Designing a minibinder for a Weissella confusa oxidoreductase

The target is an SDR family NAD(P)-dependent oxidoreductase from Weissella confusa.

Target sequence: MPVFSGDMERTAWEFEAQELLDIYKVDFIGPYELTKGLLPVLQKNNGTIINVSTPIEPGKWWHPLGYMAAKAPLNVMTKDFGLEFEQKGVPVEIFAVMPGAVSTDLNGHIQGDFVRTTENAAELILSFFFDDQNHNGQVINEDGSVVNYNPQH

Starting binder: MRRRSREEVREELRRYAEEAIERIARRHDIDSPESVAELERQYVFLDNGGPNRYKAILVDPDVPGDDDGDFEEFHAAMDEVLERRARERRRR

This is the structural model for those sequences.
Amino acid sequence: MPVFSGDMERTAWEFEAQELLDIYKVDFIGPYELTKGLLPVLQKNNGTIINVSTPIEPGKWWHPLGYMAAKAPLNVMTKDFGLEFEQKGVPVEIFAVMPGAVSTDLNGHIQGDFVRTTENAAELILSFFFDDQNHNGQVINEDGSVVNYNPQH
Amino acid sequence: MRRRSREEVREELRRYAEEAIERIARRHDIDSPESVAELERQYVFLDNGGPNRYKAILVDPDVPGDDDGDFEEFHAAMDEVLERRARERRRR
């Protein structure tokens, strides 16, 4: 059975390799191939791609290896595609939002009682689409700050 | 050559995505219903409220357990927020 997200009970070195590959296919290759396939239509229409992603720093109580390892390259893709869109004059915007904890059965109680509803997550994600700012190539934390993988920034 | 409606463009994007998902599943040997369903949850197509702006959103919400209703609720929330904010933008 494939695992898509937050398996807190699995020790990191006990994943089967095929299981990691299956997660990678769904959580990264899928979005990559969908982006490629849709790009011609988006270019004609000045479209926007918004990826939903996750922080890739393991936490004390939340560190699902397969999920995080698949989302890390999605963050890289977002930044790299954005850079190439700008450099090559492609009229498409791409950014990612990391909405934090959203109401799920899997993440109750670890960080207290605070969890976003689906409505609140939708509002957060789309707020960056409508704020009249250029977010191309950005990976955005739930507080609006932009991830910078260069520590000297 | 007539101007296509928002619904026609949304439906076209949906067809492109469904075809791509089938190809991705087949090409990469993704064969469990749960894995295919998760791939389908990673995108939402939103009409942008403007004549030359069409949006595709690749979305991976943490969806509660086995309840498909939460997935539909999230997509409905995305559509509602998009429509409201697009309306607000047109008034500016």

Every structure and binding outcome described here is a computational prediction, not a measurement.

Q: What happens when the starting binder changes L to F at position 46 and I to Y at position 57?

A: The modelled interaction is essentially unchanged, and the start remains the working design. Neither version has a reliable placement on the target, so these aromatic loop substitutions have no contacts to interpret.

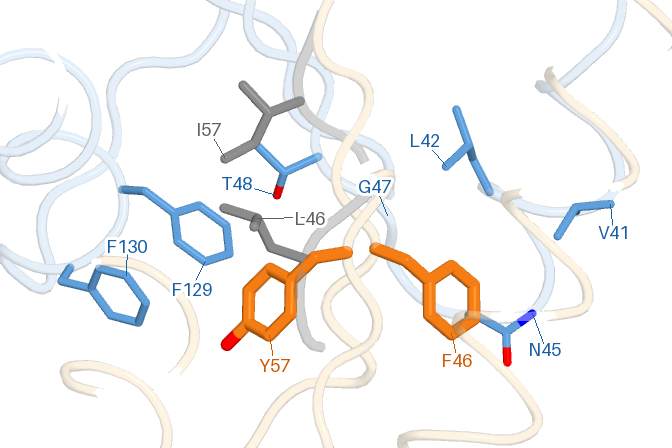
Binder substitutions L46F and I57Y near target T48 and F129, with the old binder overlaid on the new pose, old side chains gray, new ones orange and target residues blue. These views use one predicted model apiece and draw its polar contacts as dashes; the description keeps to bonds found in a majority of the models.

Q: What about S to W at loop position 32 and F to T at position 74, in the third helix?

A: The pair is predicted to be damaging and is dropped. The binder still has no dependable pose, leaving the decline unexplained.

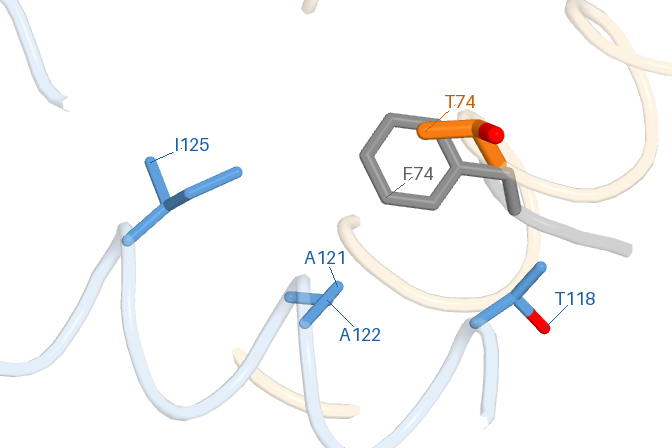
Binder substitution F74T beside target T118, A121, A122 and I125.

Q: How do Q to L at position 42 and M to Y at position 78 fare?

A: The modelled interaction gets weaker, so the start is retained. With placement uncertain before and after, contacts cannot show which helix substitution matters.

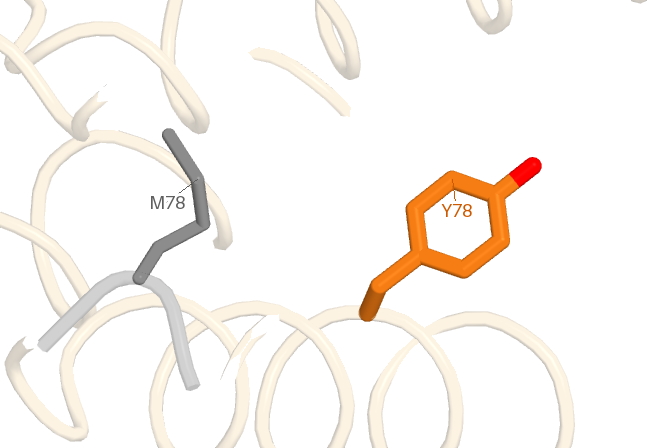
Binder substitution M78Y, with the old binder overlaid on the new pose and no target residue close enough to draw.

Q: What follows from I to T at position 24 and V to L at position 59?

A: The modelled interaction gets much stronger, and this becomes the working design. A credible pose emerges. T24, in the binder's first helix, rests against target E33. Loop residue L59 nestles among target P31, L34 and I49, while its backbone hydrogen-bonds to that of target I50 and V52. Leucine's longer reach may suit this hydrophobic patch, though the step cannot separate the two substitutions.

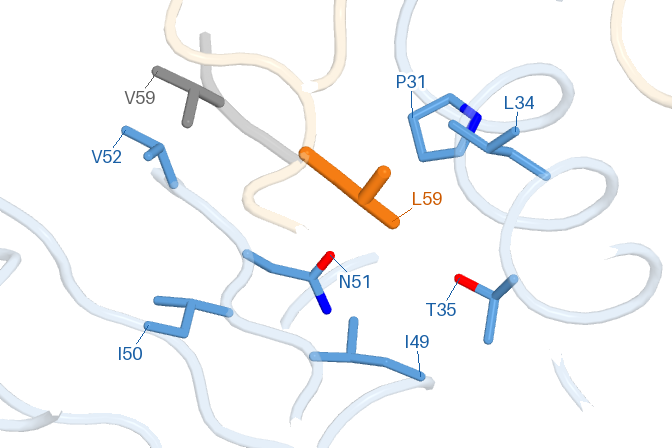
Binder substitution V59L among target P31, L34, I49, I50 and V52.

Q: What comes of A to T at position 56 and A to R at position 77?

A: Together they are predicted to be damaging, and neither is kept. Binder loop residue 56 trades packing against target T48 and F129 for backbone hydrogen bonds with target T48 and I50. In the third helix, R77 adds a salt bridge to its contact with target E119. However, binder L46 loses target L126, L58 loses target V52, and I57 loses its backbone bond to target I50. These losses plausibly outweigh the polar gains.

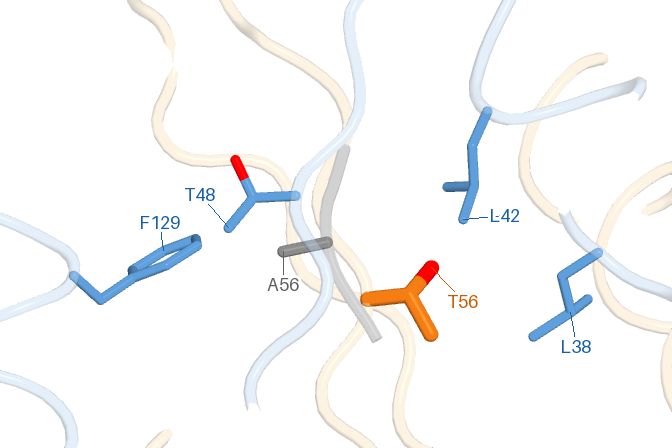
Binder substitution A56T near target T48 and F129.

Q: What is the effect of L to F at position 59, V to D at position 63 and R to K at position 89?

A: The modelled interaction gets much weaker, and the step is rejected. The pose becomes unreliable. Previously, binder L59 occupied its hydrophobic patch, V63 touched target P99, and R89 bonded to target D132 and the F130 backbone. A bulky ring, a charge beside proline or lysine's more limited hydrogen bonding could each be responsible.

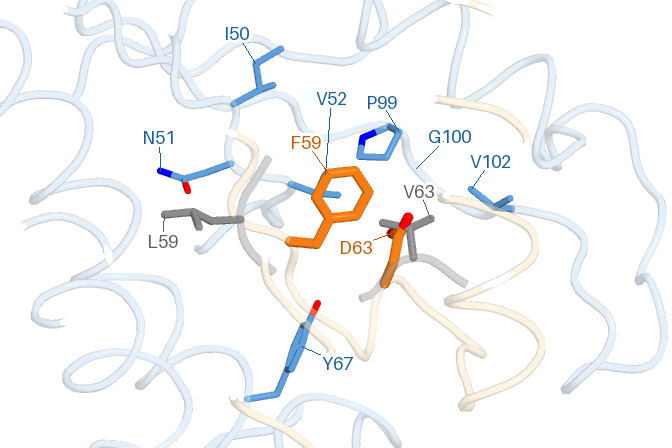
Binder substitutions L59F and V63D near target I50, V52 and P99.

Q: And N to I at position 48 with L to N at position 59?

A: This pair is predicted to be severely damaging and is discarded. No trustworthy pose remains. Binder loop residue N48 had lain against target F129 and F130. Polar asparagine probably suits the patch around binder position 59 poorly. Valine, phenylalanine and asparagine there all accompany uncertain placement, hinting at a preference for leucine, although none is tested alone.

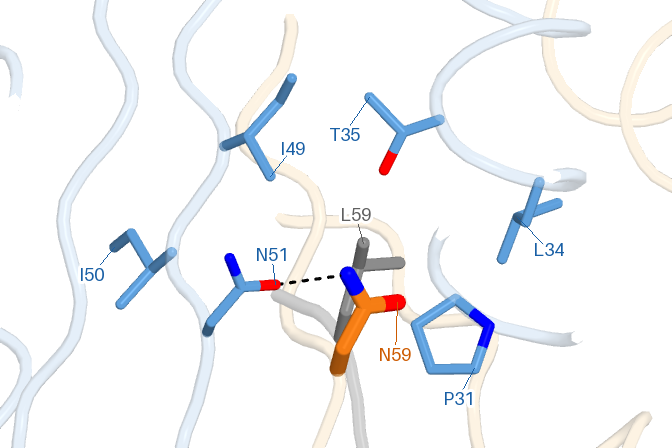
Binder substitution L59N near target P31, L34 and I49.

Q: What do A to V at position 17, L to A at position 39 and D to N at position 60 do?

A: They make the modelled interaction far weaker, so the working design stands. Placement is again uncertain. Binder A17 had only grazed target L34 and L38, L39 had covered target V26, and D60 had formed a salt bridge with target K71. Losing hydrophobic cover and that charge pair may cost more than is gained by easing D60's repulsion from target D27.

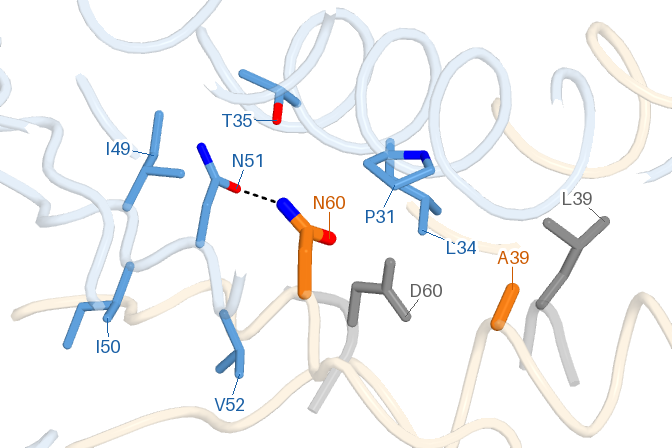
Binder substitutions D60N and L39A, shown with target P31, L34 and I49.

Q: How does the binder respond to H to M at position 28, R to Y at position 53 and K to F at position 55?

A: The prediction is a large loss of binding, and none is retained. Binder M28 keeps histidine's contacts with target K25 and I29 but lacks its hydrogen bond to target E33. Loop position 53 still only brushes target N45. F55 leans on target T48 and F129, giving up a backbone bond to T48. The pose shifts, and despite new contacts elsewhere, binder V9, E12 and L13 lose target N45, K44 and L42, respectively. Dislodging this part of the first helix may explain the loss.

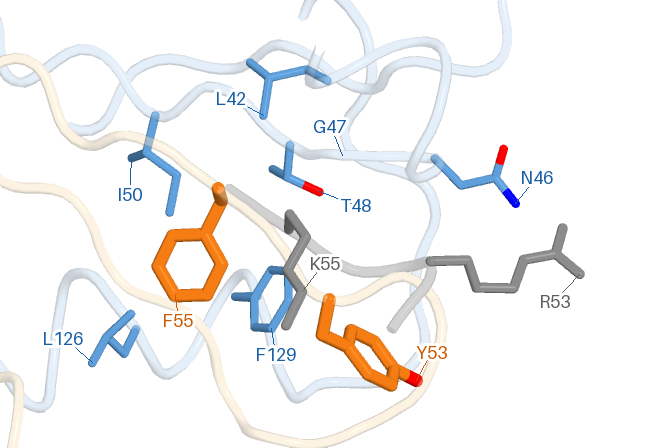
Binder substitutions K55F and R53Y near target L42, T48 and F129.

Q: What results from R to T at position 53, Y to V at position 54 and R to A at position 85?

A: The modelled interaction weakens sharply, and the step is set aside. Binder positions 53 and 54 make only glancing contacts either way. In the third helix, A85 still meets target F130 but cannot form arginine's salt bridge with target E123. Binder A56 and I57 also lose packing while other residues gain some. The missing bridge is a plausible, unisolated cause.

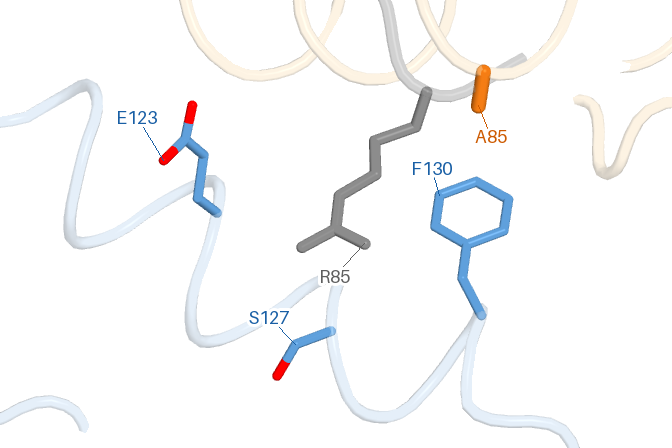
Binder substitution R85A near target E123 and F130.

Q: What about E to Q at position 12, A to R at position 56 and A to M at position 77?

A: The combination is predicted to be highly damaging and is not adopted. The binder no longer settles into a dependable pose. Glutamine cannot reproduce binder E12's salt bridge with target K44, and the larger residues may fit poorly where alanines met target T48, F129 and E119.

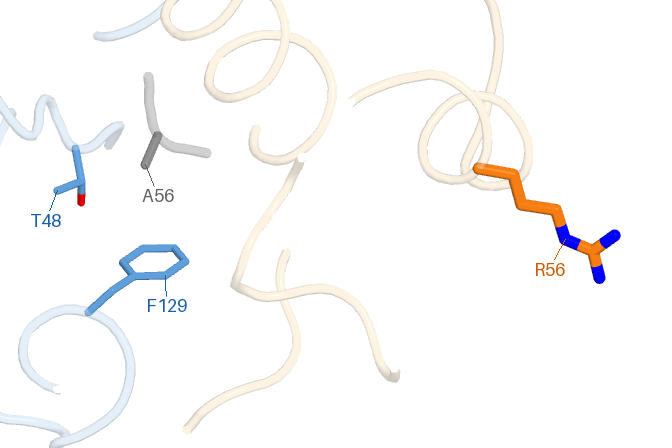
Binder substitution A56R near target T48 and F129, with the variant overlaid on the earlier pose.

Q: What happens with I to G at position 57, D to M at position 66 and D to E at position 70?

A: The modelled interaction gets stronger, and all three enter the working design. Binder G57 gives up isoleucine's packing against target L38 and its backbone bonds to target T48 and I50. Positions 66 and 70 previously had no lasting contacts; M66 now skims target S5, while the longer E70 hydrogen-bonds to target T104 and N107. Binder Y43 picks up target L38 and L58 gains target L34 and I49, although L46 and A56 lose packing. Glycine's flexibility may let the loop reseat, but the credit cannot be divided.

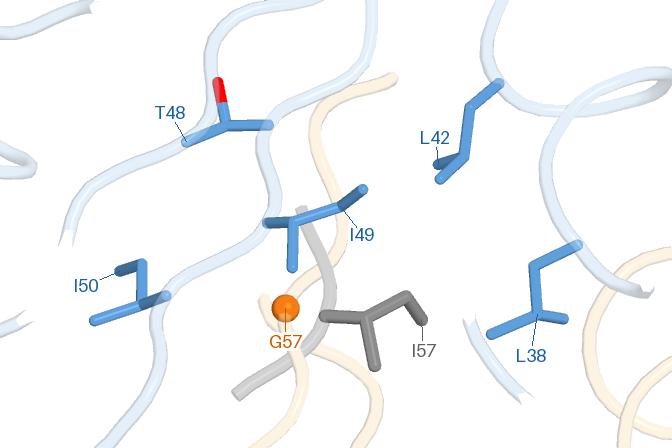
Binder substitution I57G near target L38, T48 and I50.

Q: What does P to A at position 61 do?

A: It is predicted to be advantageous and is carried forward. Proline lightly touched target V52 and K71, and alanine keeps only the faint V52 contact. Contacts do not explain the gain; removing proline's backbone constraint may help the binder loop settle.

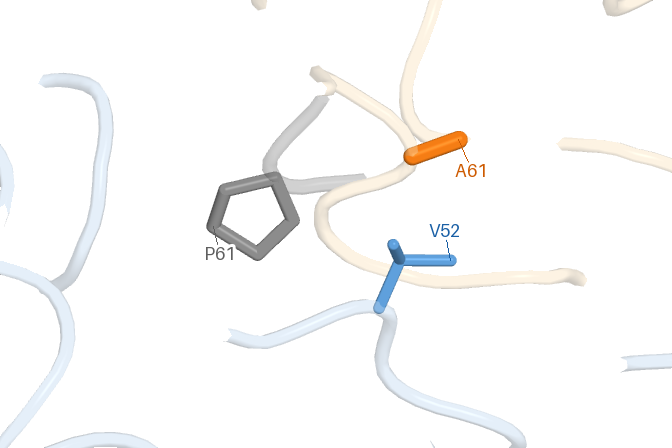
Binder substitution P61A beside target V52.

Q: How do E to A at position 38 and K to R at position 55 fare?

A: The modelled interaction strengthens, and both join the working design. In the binder's second helix, A38 has less contact with target V26 but removes a negative charge near target D27. R55 has no persistent contact, where lysine grazed target L42 and G47. Relief of repulsion is the likelier explanation, though it is not tested separately.

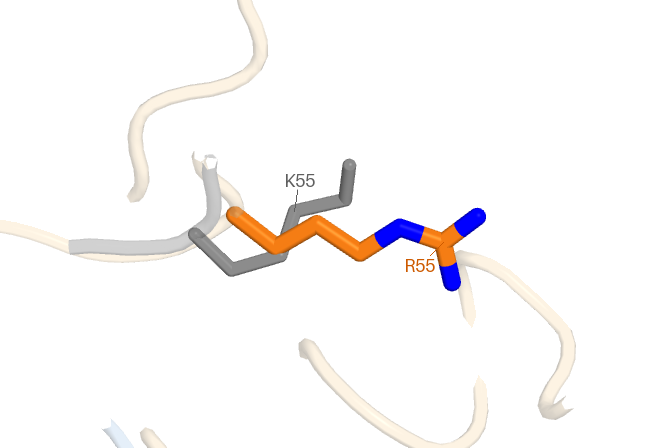
Binder substitution K55R, with no target residue close enough to draw.

Q: What is the effect of P to D at position 64?

A: The modelled interaction gets much weaker, so proline stays. Binder P64 sat against the ring of target Y67, whereas aspartate merely skirts target G100, A101 and V102. Binder L39 gains contact with target G30, but this apparently cannot offset losing proline's nonpolar contact and perhaps its loop stiffening.

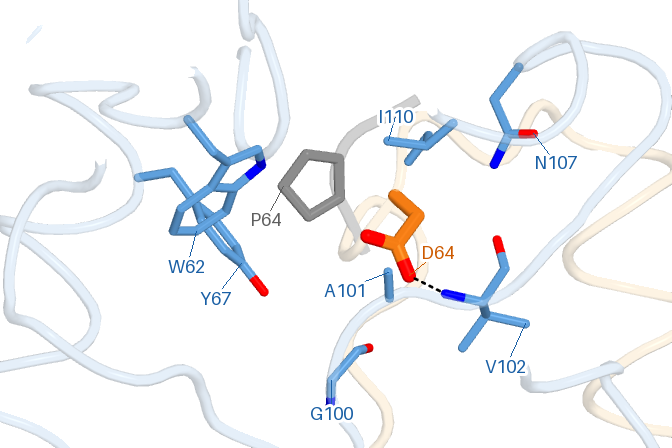
Binder substitution P64D near target Y67, G100, A101 and V102.

Q: Which design is best overall?

A: The one combining I24T, V59L, I57G, D66M, D70E, P61A, E38A and K55R. It is predicted to bind far more strongly than the start, with a confidently modelled interface.

Final binder: MRRRSREEVREELRRYAEEAIERTARRHDIDSPESVAALERQYVFLDNGGPNRYRAGLLDADVPGMDDGEFEEFHAAMDEVLERRARERRRR

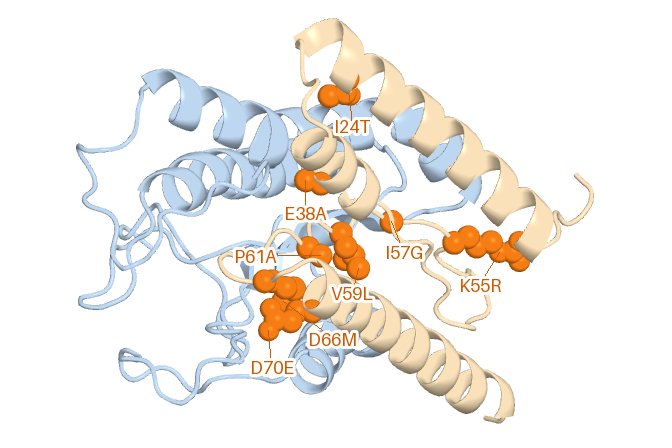
The final complex, with the target pale blue, the binder pale orange and side chains that differ from the start as orange spheres.

Q: What does this target want from a binder?

A: The predictions favor a loop running along the target's strand, with binder A56, L58 and L59 making backbone hydrogen bonds to target T48 and I50. In the final pose, L58 covers target P31, L34 and I49, the patch L59 occupied earlier. Nonpolar side chains line the flanking helices: binder L13 and Y16 meet target V41, L39 meets target V26, and F74, M78, V81 and L82 cover the target surface from T118 to F130.

Complementary polar partners are also favored: binder E12 with target K44, H28 with target E33, D60 with target K71, E70 with target T104, R85 with target E123, and R89 with target D132.

The clearest preferences, from single substitutions, are alanine over proline at binder position 61 and proline over aspartate at 64. More tentatively, the predictions favor keeping leucine at 59 and avoiding larger residues at 56 and 77, an acid at 38, or the loss of established salt bridges.